# Redesigning a minibinder against an ATP synthase subunit

Our target is the ATP synthase F1 complex delta/epsilon subunit N-terminal domain-containing protein from the Patescibacteria group.

Here is the target sequence: MNSFHLVIASVGETRFDGPAVSATLPTTGGEITILAHHEPLVATLKKGTITVREHTAPSDGGPASAGKEFSIENGVLEISGNRAVVLL

And here is our starting minibinder, 69 residues long: NNLDNLTPFRFIHAGVVLDVELNPDQMAEIERFVAELRRLAREPDDPQSEEYLGKIDDVMRRMRAFLLQ

The predicted pose of the binder on its target:
């Protein structure tokens, strides 16, 4: 199992809630990519795009999916227990 | 305290990256800060207001101070 649970939410709106194989996020300390079983982390996010990949690349040789993209202005990322939560 | 299991932890705020190892008591305190962040994020009248963003930043600054002591 090579996935983690990802939630991206603001008040009154869940923008993503499900398994992810990777997420790439703009932090104030640089862009980071989160994979399954990432060590615990709390980070401030800056304006940019969160890219979420729900699946590995297709095995049939099709083009790699770019993943789902979420534009953000700010936020906080918290990771523990194979779960990542983005609070917008 | 070198008798406890240490957990690696990374903190990123205001362009500063801290990599530390925390004992279970310190990890419990981090989880309290995280719970406060979650409560704030579920209750704002306006999640883009300066007041809301200032409260989030205040928790992040207090967490940073805790990690640096």
């Amino acid at each position: 199992m090579n996935s983690f649970h990802l939630v991206i939410a603001s008040v009154g709106e869940t923008r993503f809630d499900g398994p992810a194989v990777s997420a790439t996020l703009p932090t104030t300390g640089g862009e980071i990519t989160i994979l399954a079983h990432h060590e615990p982390l709390v980070a401030t996010l800056k304006k940019g795009t969160i890219t979420v990949r729900e699946h590995t690349a297709p095995s049939d040789g099709g083009p790699a999916s770019a993943g789902k993209e979420f534009s953000i202005e700010n936020g906080v990322l918290e990771i523990s227990g194979n779960r990542a939560v983005v609070l917008l | 305290n070198n008798l406890d299991n240490l957990t690696p932890f990374r903190f990123i705020h205001a362009g500063v990256v801290l990599d530390v190892e925390l004992n279970p008591d310190q990890m419990a305190e981090i989880e309290r800060f995280v719970a406060e962040l979650r409560r704030l994020a579920r209750e704002p009248d306006d999640p883009q207001s300066e007041e809301y963003l200032g409260k989030i930043d205040d928790v992040m600054r207090r967490m940073r101070a805790f990690l640096l002591q």

All the structures and binding outcomes that follow are computed, and none is measured.

## Trial 1: p.Ile12Ser

We begin in the binder's first strand, with p.Ile12Ser. Ile12 rests against the target's Thr27, Leu41 and Ala43, while its backbone hydrogen-bonds to Val42 and Thr44.

Carrying this swap, the binder forms a predicted interaction far weaker than that of the starting design, which remains the current lead. Serine keeps the backbone bonds and the Ala43 contact, but loses Thr27 and Leu41. The binder's Ala14 and Gly15 also lose their hydrogen bonds to target Thr28, although its His13 gains one to Thr44. Strand pairing apparently needs the support of nonpolar packing.

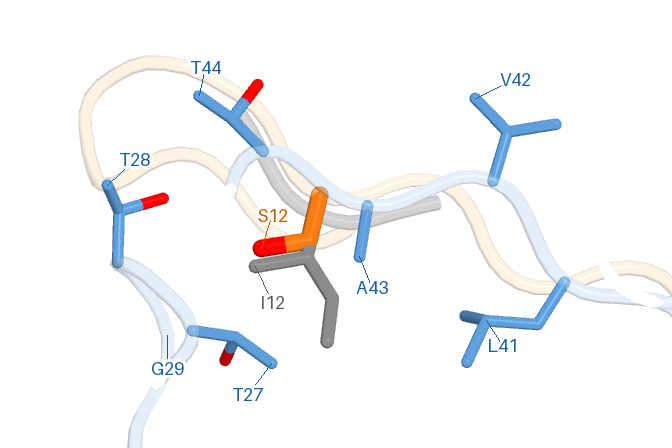
Here is p.Ile12Ser near target Thr27, Leu41 and Ala43, with the old side chain gray, the new one orange and target residues blue. Here and below, any dashes link polar atoms that lie close in one sampled model; the text counts only contacts that most of the models share.

## Trial 2: p.Ile12Trp

Now p.Ile12Trp puts a large aromatic side chain where isoleucine meets the target's Thr27, Leu41 and Ala43.

It seems that this swap, placed in the current lead, is highly unfavorable to predicted binding. No reliable bound arrangement emerges, so we have no new contacts to inspect. Tryptophan may simply be too bulky for the space.

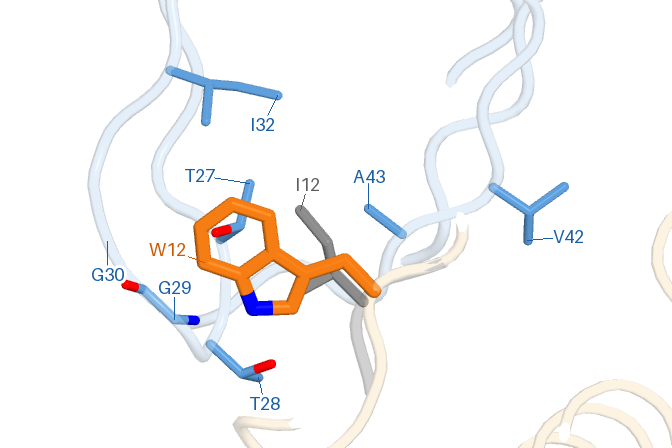
We see p.Ile12Trp beside target Thr27, Ile32 and Ala43.

## Trial 3: p.Pro8Tyr and p.Met27Ser

Next come p.Pro8Tyr and p.Met27Ser together. Pro8, in the binder's first strand, lies against target Glu39, and Met27, in its first helix, just grazes target Pro40.

Predicted binding to the target after both swaps: greatly reduced. Tyr8 still meets Glu39, while Ser27 has no lasting target contact. Such small differences don't explain the drop, and we can't assign it to either swap.

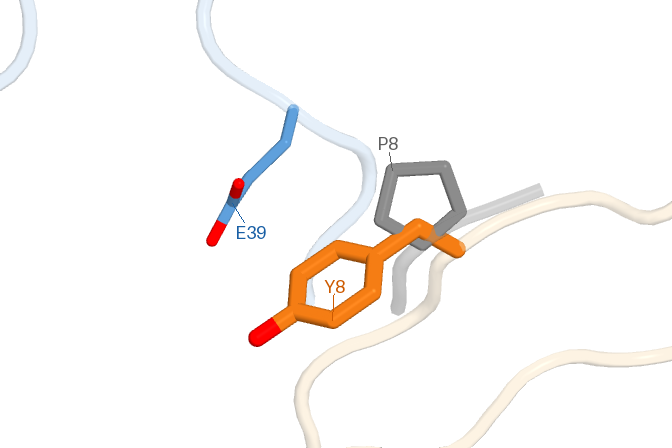
This is p.Pro8Tyr next to target Glu39.

## Trial 4: p.Leu37Phe

With p.Leu37Phe, we enlarge a residue in the binder's first helix that only just reaches the target's Val76 and Leu87.

Carrying phenylalanine, the binder is predicted to hold the target much more weakly than the current lead does. Yet the ring does settle against Val76 and Leu87, so added contact is no guarantee of improvement. Perhaps the bulk disturbs how the helix sits, but the contacts don't tell us.

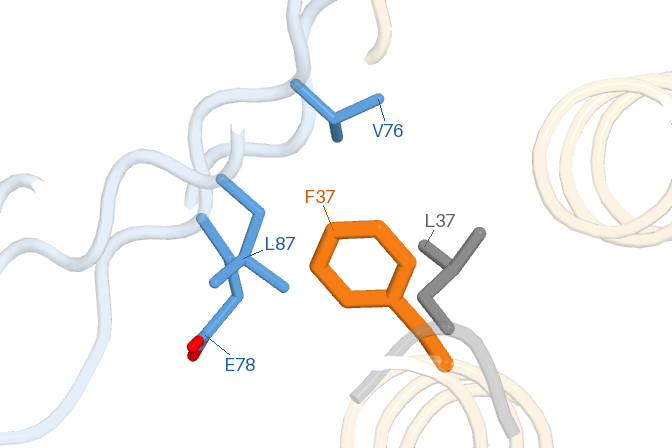
Here p.Leu37Phe appears with target Val76, Glu78 and Leu87.

## Trial 5: p.Phe9Ala

Back in the binder's first strand, p.Phe9Ala removes a ring that lies across the target's Pro40, Leu41 and Val42.

In the current lead, this swap seems very damaging to computed binding. The binder can no longer be placed on the target with confidence. A methyl group probably can't cover the nonpolar patch that the ring covers.

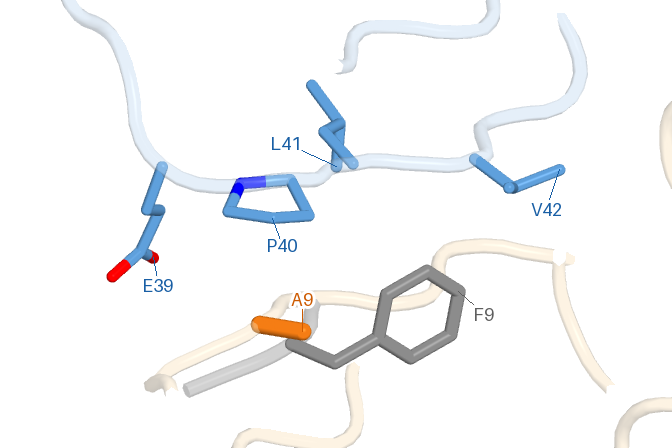
We see p.Phe9Ala alongside target Pro40, Leu41 and Val42.

## Trial 6: p.Ile12His and p.Ala14Asn

This trial combines p.Ile12His and p.Ala14Asn. The binder's Ile12, you'll recall, touches target Thr27, Leu41 and Ala43. Its Ala14, in the following loop, makes a backbone hydrogen bond to target Thr28.

Modelled binding after the pair: sharply reduced. We get no trustworthy structure of the complex. A polar ring may suit isoleucine's site poorly, though asparagine could also upset the loop.

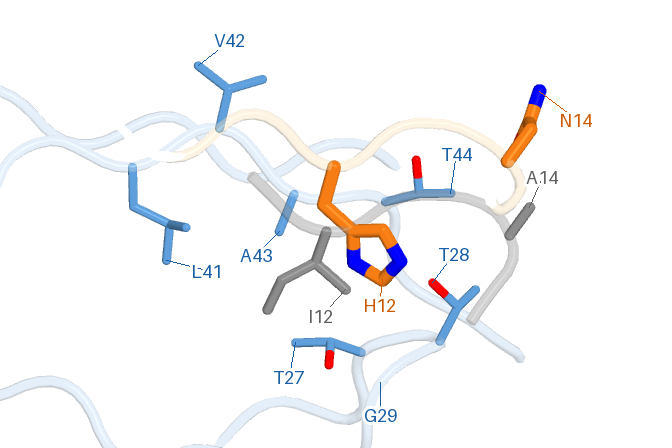
Both p.Ile12His and p.Ala14Asn appear here, near target Thr27, Thr28, Leu41 and Ala43.

## Trial 7: p.Arg10Phe and p.Val34Tyr

Two aromatic rings arrive with p.Arg10Phe and p.Val34Tyr. The binder's Arg10 pairs its backbone with target Pro40 and Val42 and leans on Leu41. Its Val34, in the first helix, touches target Glu78.

Carrying both, the binder forms a far weaker predicted interaction than the current lead. Its position on the target is uncertain. Crowding by either ring is plausible, as is a cost from losing arginine's charge, and we can't separate these.

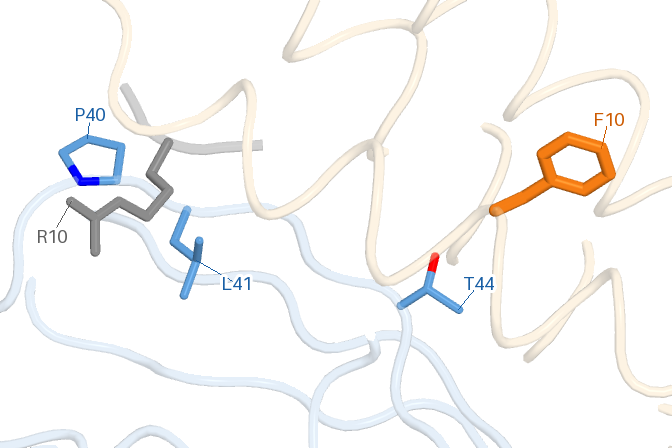
Here is p.Arg10Phe near target Pro40, Leu41 and Thr44, with the variant laid onto the earlier design's pose.

## Trial 8: p.Pro47Thr

Let's move to the loop between the binder's helices for p.Pro47Thr. The proline here brushes the target's Val11 and Leu88.

It seems that this swap is favorable to predicted binding, and the variant becomes the current lead. Thr47 lightly touches target Asn74 and Leu88, and the binder's Leu53 now rests on Asn74. Elsewhere, binder Asp19 is no longer close to the like-charged target Glu39, and binder Val34 loses its contact with Glu78. Replacing proline frees the backbone, which may let the loop and second helix settle more comfortably.

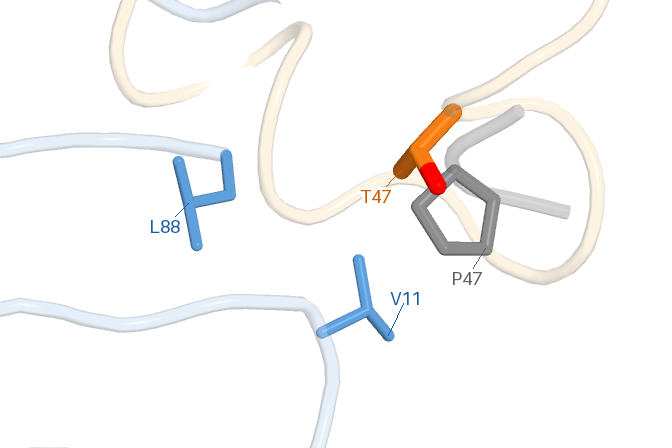
This is p.Pro47Thr with target Val11 and Leu88.

## Trial 9: p.Phe9Val and p.Glu43Asn

With Thr47 in place, we add p.Phe9Val and p.Glu43Asn. The binder's Phe9 spans target Pro40, Leu41 and Val42, while its Glu43, at the end of the first helix, skims target Val11.

Predicted binding after these swaps: much reduced. Val9 keeps only Pro40, and although binder Val34 regains target Glu78, that doesn't compensate. Asn43 has no stable target contact. The lost ring is the likelier cause, given what alanine does at position 9, but the second swap may contribute.

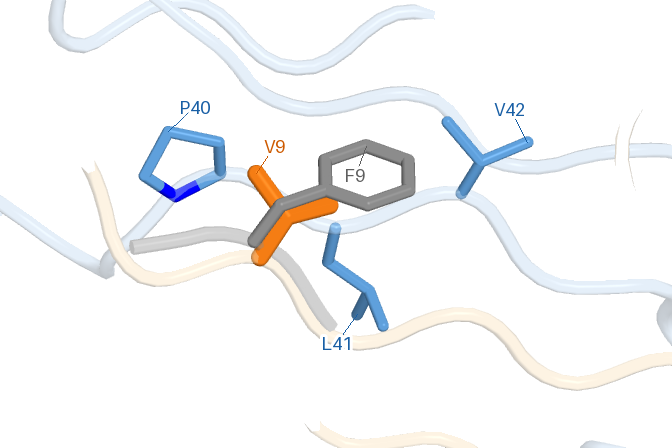
We see p.Phe9Val beside target Pro40, Leu41 and Val42.

## Trial 10: p.Glu31Asp and p.Pro44Ala

Now consider p.Glu31Asp and p.Pro44Ala. Glu31, in the binder's first helix, has no regular partner on the target. Pro44, in the loop beyond, only grazes target Val11.

Carrying these swaps, the binder forms a stronger predicted interaction than the current lead, so both go forward with Thr47. Asp31 still has no partner, and Ala44 still grazes Val11. The differences lie elsewhere: binder Arg10 gains a salt bridge to target Glu39, and binder Val34 returns to Glu78, although binder Asp19 again sits near Glu39's negative charge. A small repositioning may be responsible, but neither swap can claim the credit alone.

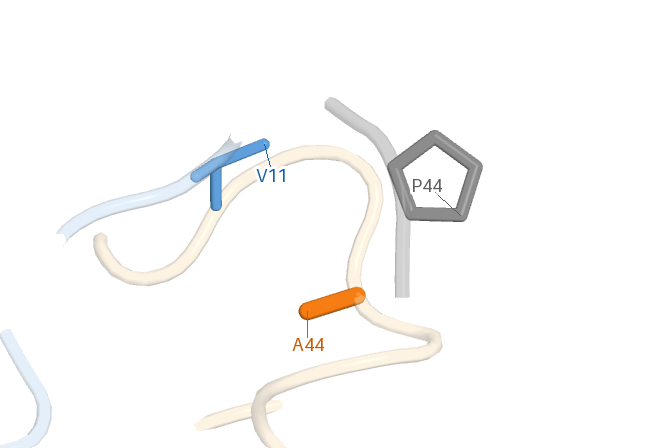
Here p.Pro44Ala is drawn with target Val11.

## Trial 11: p.Asp19Gly and p.Gln48Ile

The next pair is p.Asp19Gly and p.Gln48Ile. Asp19, in the binder's second strand, is that negative charge near target Glu39. Gln48, in the loop between the helices, hydrogen-bonds to target Asn74.

Placed in the current lead, the pair seems strongly unfavorable to modelled binding. No dependable complex emerges. Any relief of charge repulsion may be outweighed by glycine loosening the strand, or by isoleucine's inability to make side-chain hydrogen bonds.

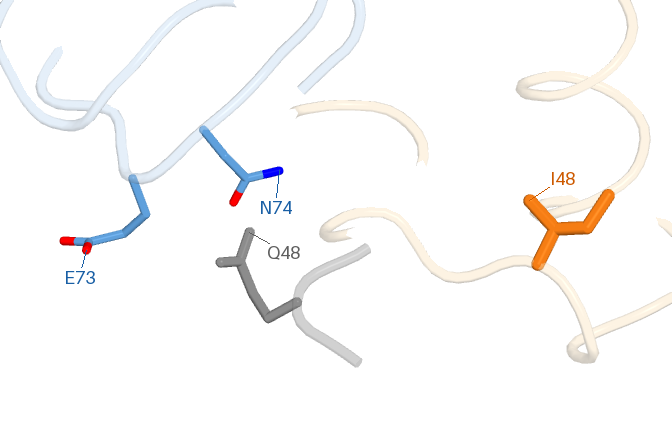
This is p.Gln48Ile near target Glu73 and Asn74, with the variant superimposed on the earlier design's pose.

## Trial 12: p.Met63Ile

In the binder's second helix, p.Met63Ile replaces a methionine that sits against target Val42.

Predicted binding after this swap: essentially unchanged, so we keep the current lead. Ile63 scarcely reaches Val42, but binder Phe11 now meets that residue, and binder Met60 meets target Ala43. Nearby nonpolar side chains appear to make up the difference.

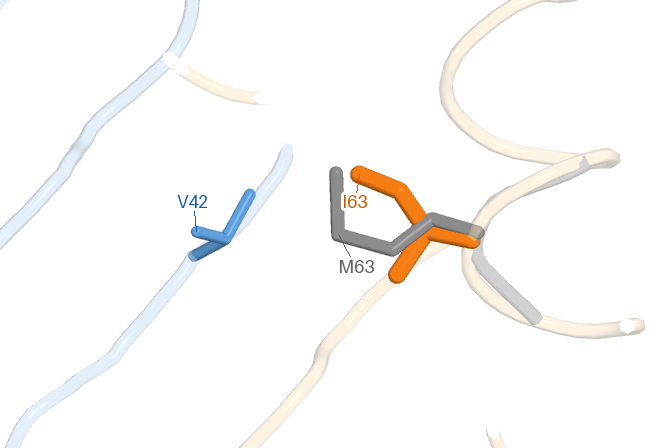
We see p.Met63Ile next to target Val42.

## Trial 13: p.Gly15Leu

What about p.Gly15Leu? This glycine lies in the loop after the binder's first strand, in faint contact with target Thr28 and Gly29.

With leucine there, the binder's computed interaction is far weaker than the current lead's. Its placement becomes unreliable. The turn may need backbone angles that glycine adopts easily, or there may be no room for a large side chain.

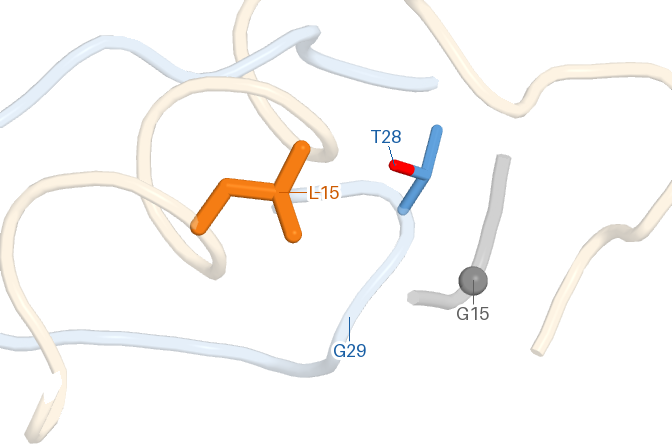
Here is p.Gly15Leu by target Thr28 and Gly29, with the variant overlaid on the earlier design's pose.

## Trial 14: p.Ala44Tyr

We return to the loop between the binder's helices with p.Ala44Tyr, where alanine lightly touches target Val11.

This swap seems very unfavorable to the current lead's predicted binding. Tyrosine finds no consistent target contact. Binder Phe11 gains contact with target Val42, and binder Asp45 bonds to the backbone of target Gly12. However, binder Thr47 loses the hydrogen bonds it makes in the current lead to target Asn74 and Leu88, along with its packing against Leu88. The large ring probably rearranges the loop at Thr47's expense.

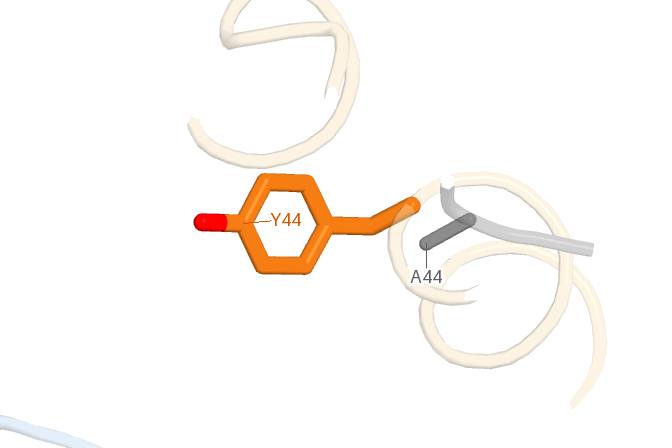
This is p.Ala44Tyr, with no target residue close enough to draw.

## Trial 15: p.Thr7Ser and p.Phe11Tyr

Both p.Thr7Ser and p.Phe11Tyr fall in the binder's first strand. Thr7 rests on target Pro40, and Phe11 just brushes target Val42.

Computed binding after the two swaps: greatly reduced. Ser7 loses its hold on Pro40, Tyr11 only skims target Leu41 and Val42, and the binder shifts. Its Ile12 loses target Thr27 and a hydrogen bond to Thr44, and its Thr47 loses the bond to target Asn74. The missing methyl, the added hydroxyl or both may unseat the strand.

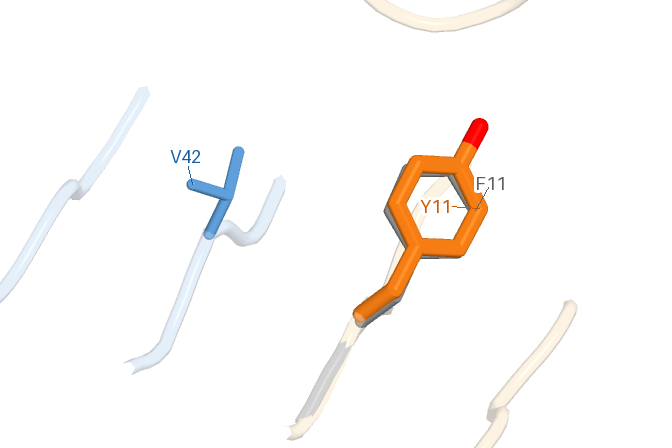
We see p.Phe11Tyr beside target Val42.

## Trial 16: p.Pro8Lys

With p.Pro8Lys, a positive side chain replaces the binder proline that lies against target Glu39.

Carrying lysine, the binder forms a predicted interaction that roughly matches the current lead's, and the swap isn't kept. Lys8 only grazes target Glu39 and Pro40, forming no salt bridge. Binder Gly15 gains a hydrogen bond to target Thr28, while some contacts with target Thr44 and Asn74 disappear. Proline itself thus seems dispensable here, but a nearby opposite charge brings no automatic reward.

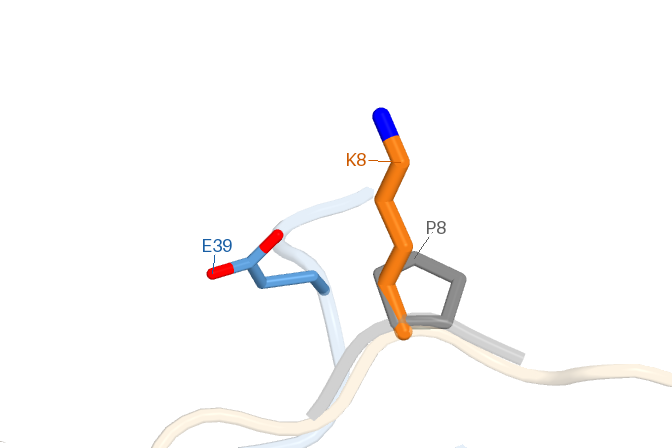
Here p.Pro8Lys appears with target Glu39.

## Trial 17: p.Val34Met

In the binder's first helix, p.Val34Met lengthens a side chain that touches target Glu78.

It seems that this swap is of little consequence for predicted binding, and the current lead stays. Methionine reaches both Glu78 and Val42 on the target, and binder Gly15 bonds to target Thr28. Binder Arg38 is no longer near the like-charged target Arg83, but binder Ile12 loses Leu41. The gains and the loss may cancel.

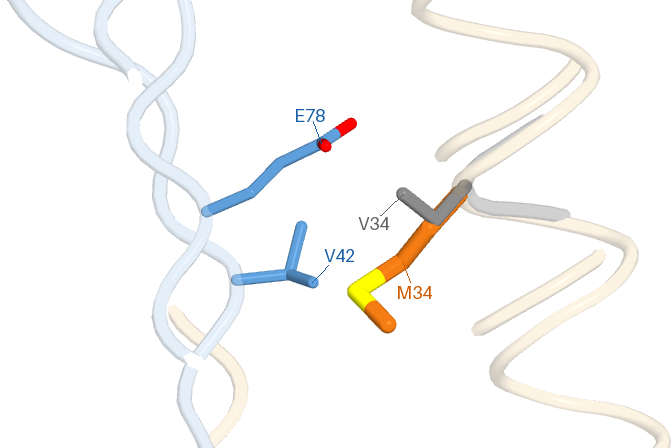
This is p.Val34Met with target Val42 and Glu78.

## Trial 18: p.Ile12Thr

Now p.Ile12Thr keeps a branched side chain, though a shorter and more polar one, where the binder meets target Thr27, Leu41 and Ala43.

Predicted binding after this swap: sharply reduced. Like serine, threonine retains the backbone bonds and Ala43 but loses Thr27 and Leu41. Taken together, the variants suggest that this site needs both isoleucine's size and its nonpolar character.

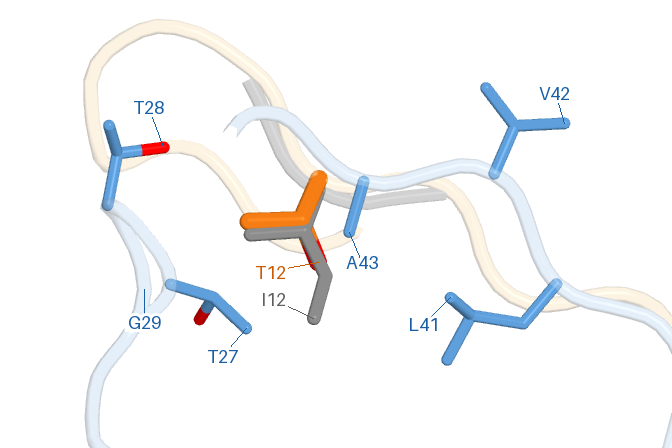
We see p.Ile12Thr among target Thr27, Leu41 and Ala43.

## Trial 19: p.Thr47Phe

With p.Thr47Phe, we replace a binder loop residue that bonds through its backbone to target Asn74. It also rests against target Leu88 and hydrogen-bonds to that residue's backbone.

Carrying phenylalanine, the binder forms a weaker predicted interaction than the current lead, so threonine stays. The ring lies against target Ser10, Val11, Leu87 and Leu88, but the hydrogen bonds are gone. Broader packing apparently doesn't repay their loss.

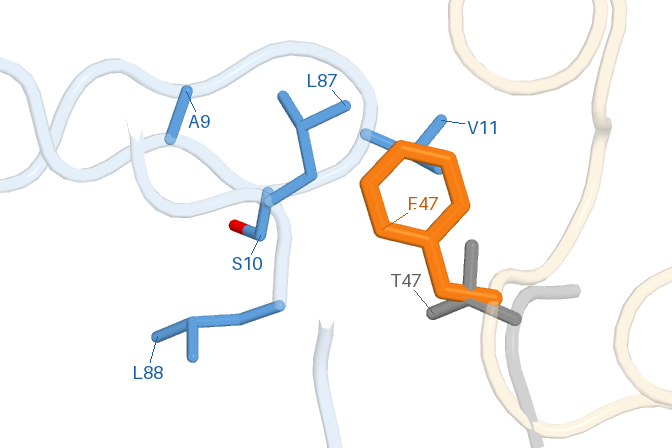
Here is p.Thr47Phe near target Ser10, Val11, Leu87 and Leu88.

## The resulting design

Our best design is the one from trial 10, carrying p.Glu31Asp, p.Pro44Ala and p.Pro47Thr. Its predicted binding is far better than the starting design's, and its interface is modelled with confidence.

Here is its sequence: NNLDNLTPFRFIHAGVVLDVELNPDQMAEIDRFVAELRRLAREADDTQSEEYLGKIDDVMRRMRAFLLQ

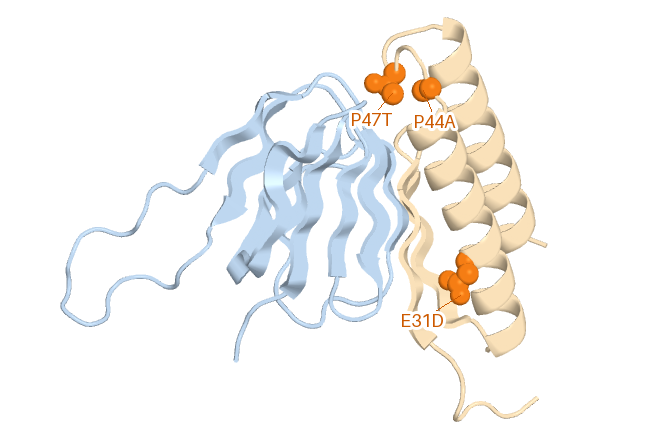
The whole final complex shows the target in pale blue and the binder in pale orange, with the side chains changed from the start as orange spheres.

## What this target wants from a binder

The predictions favor a binder strand whose backbone, at positions 10 and 12, pairs with the target's Pro40, Val42 and Thr44. On that strand, they favor a large nonpolar ring at Phe9 and a medium-sized, branched nonpolar side chain at Ile12, with Arg10 offering a positive charge to target Glu39.

The binder's helices add support. Arg38 forms a salt bridge with target Glu78, Ala41 meets target Leu87, and Met60 and Met63 cover target Val42. Positions 34 and 63 each tolerate the nonpolar alternative tried alone there. Between the helices, the predictions favor a small residue at 44 and hydrogen bonding from Thr47, and perhaps Gln48, to the target around Asn74 and Leu88. Both improvements replace a proline in this loop, although one comes with a second swap.

What should you avoid? The predictions argue against shrinking the binder's Phe9, making Ile12 polar or oversized, and adding bulk at positions 15, 37, 44 or 47, even where a larger side chain touches more of the target.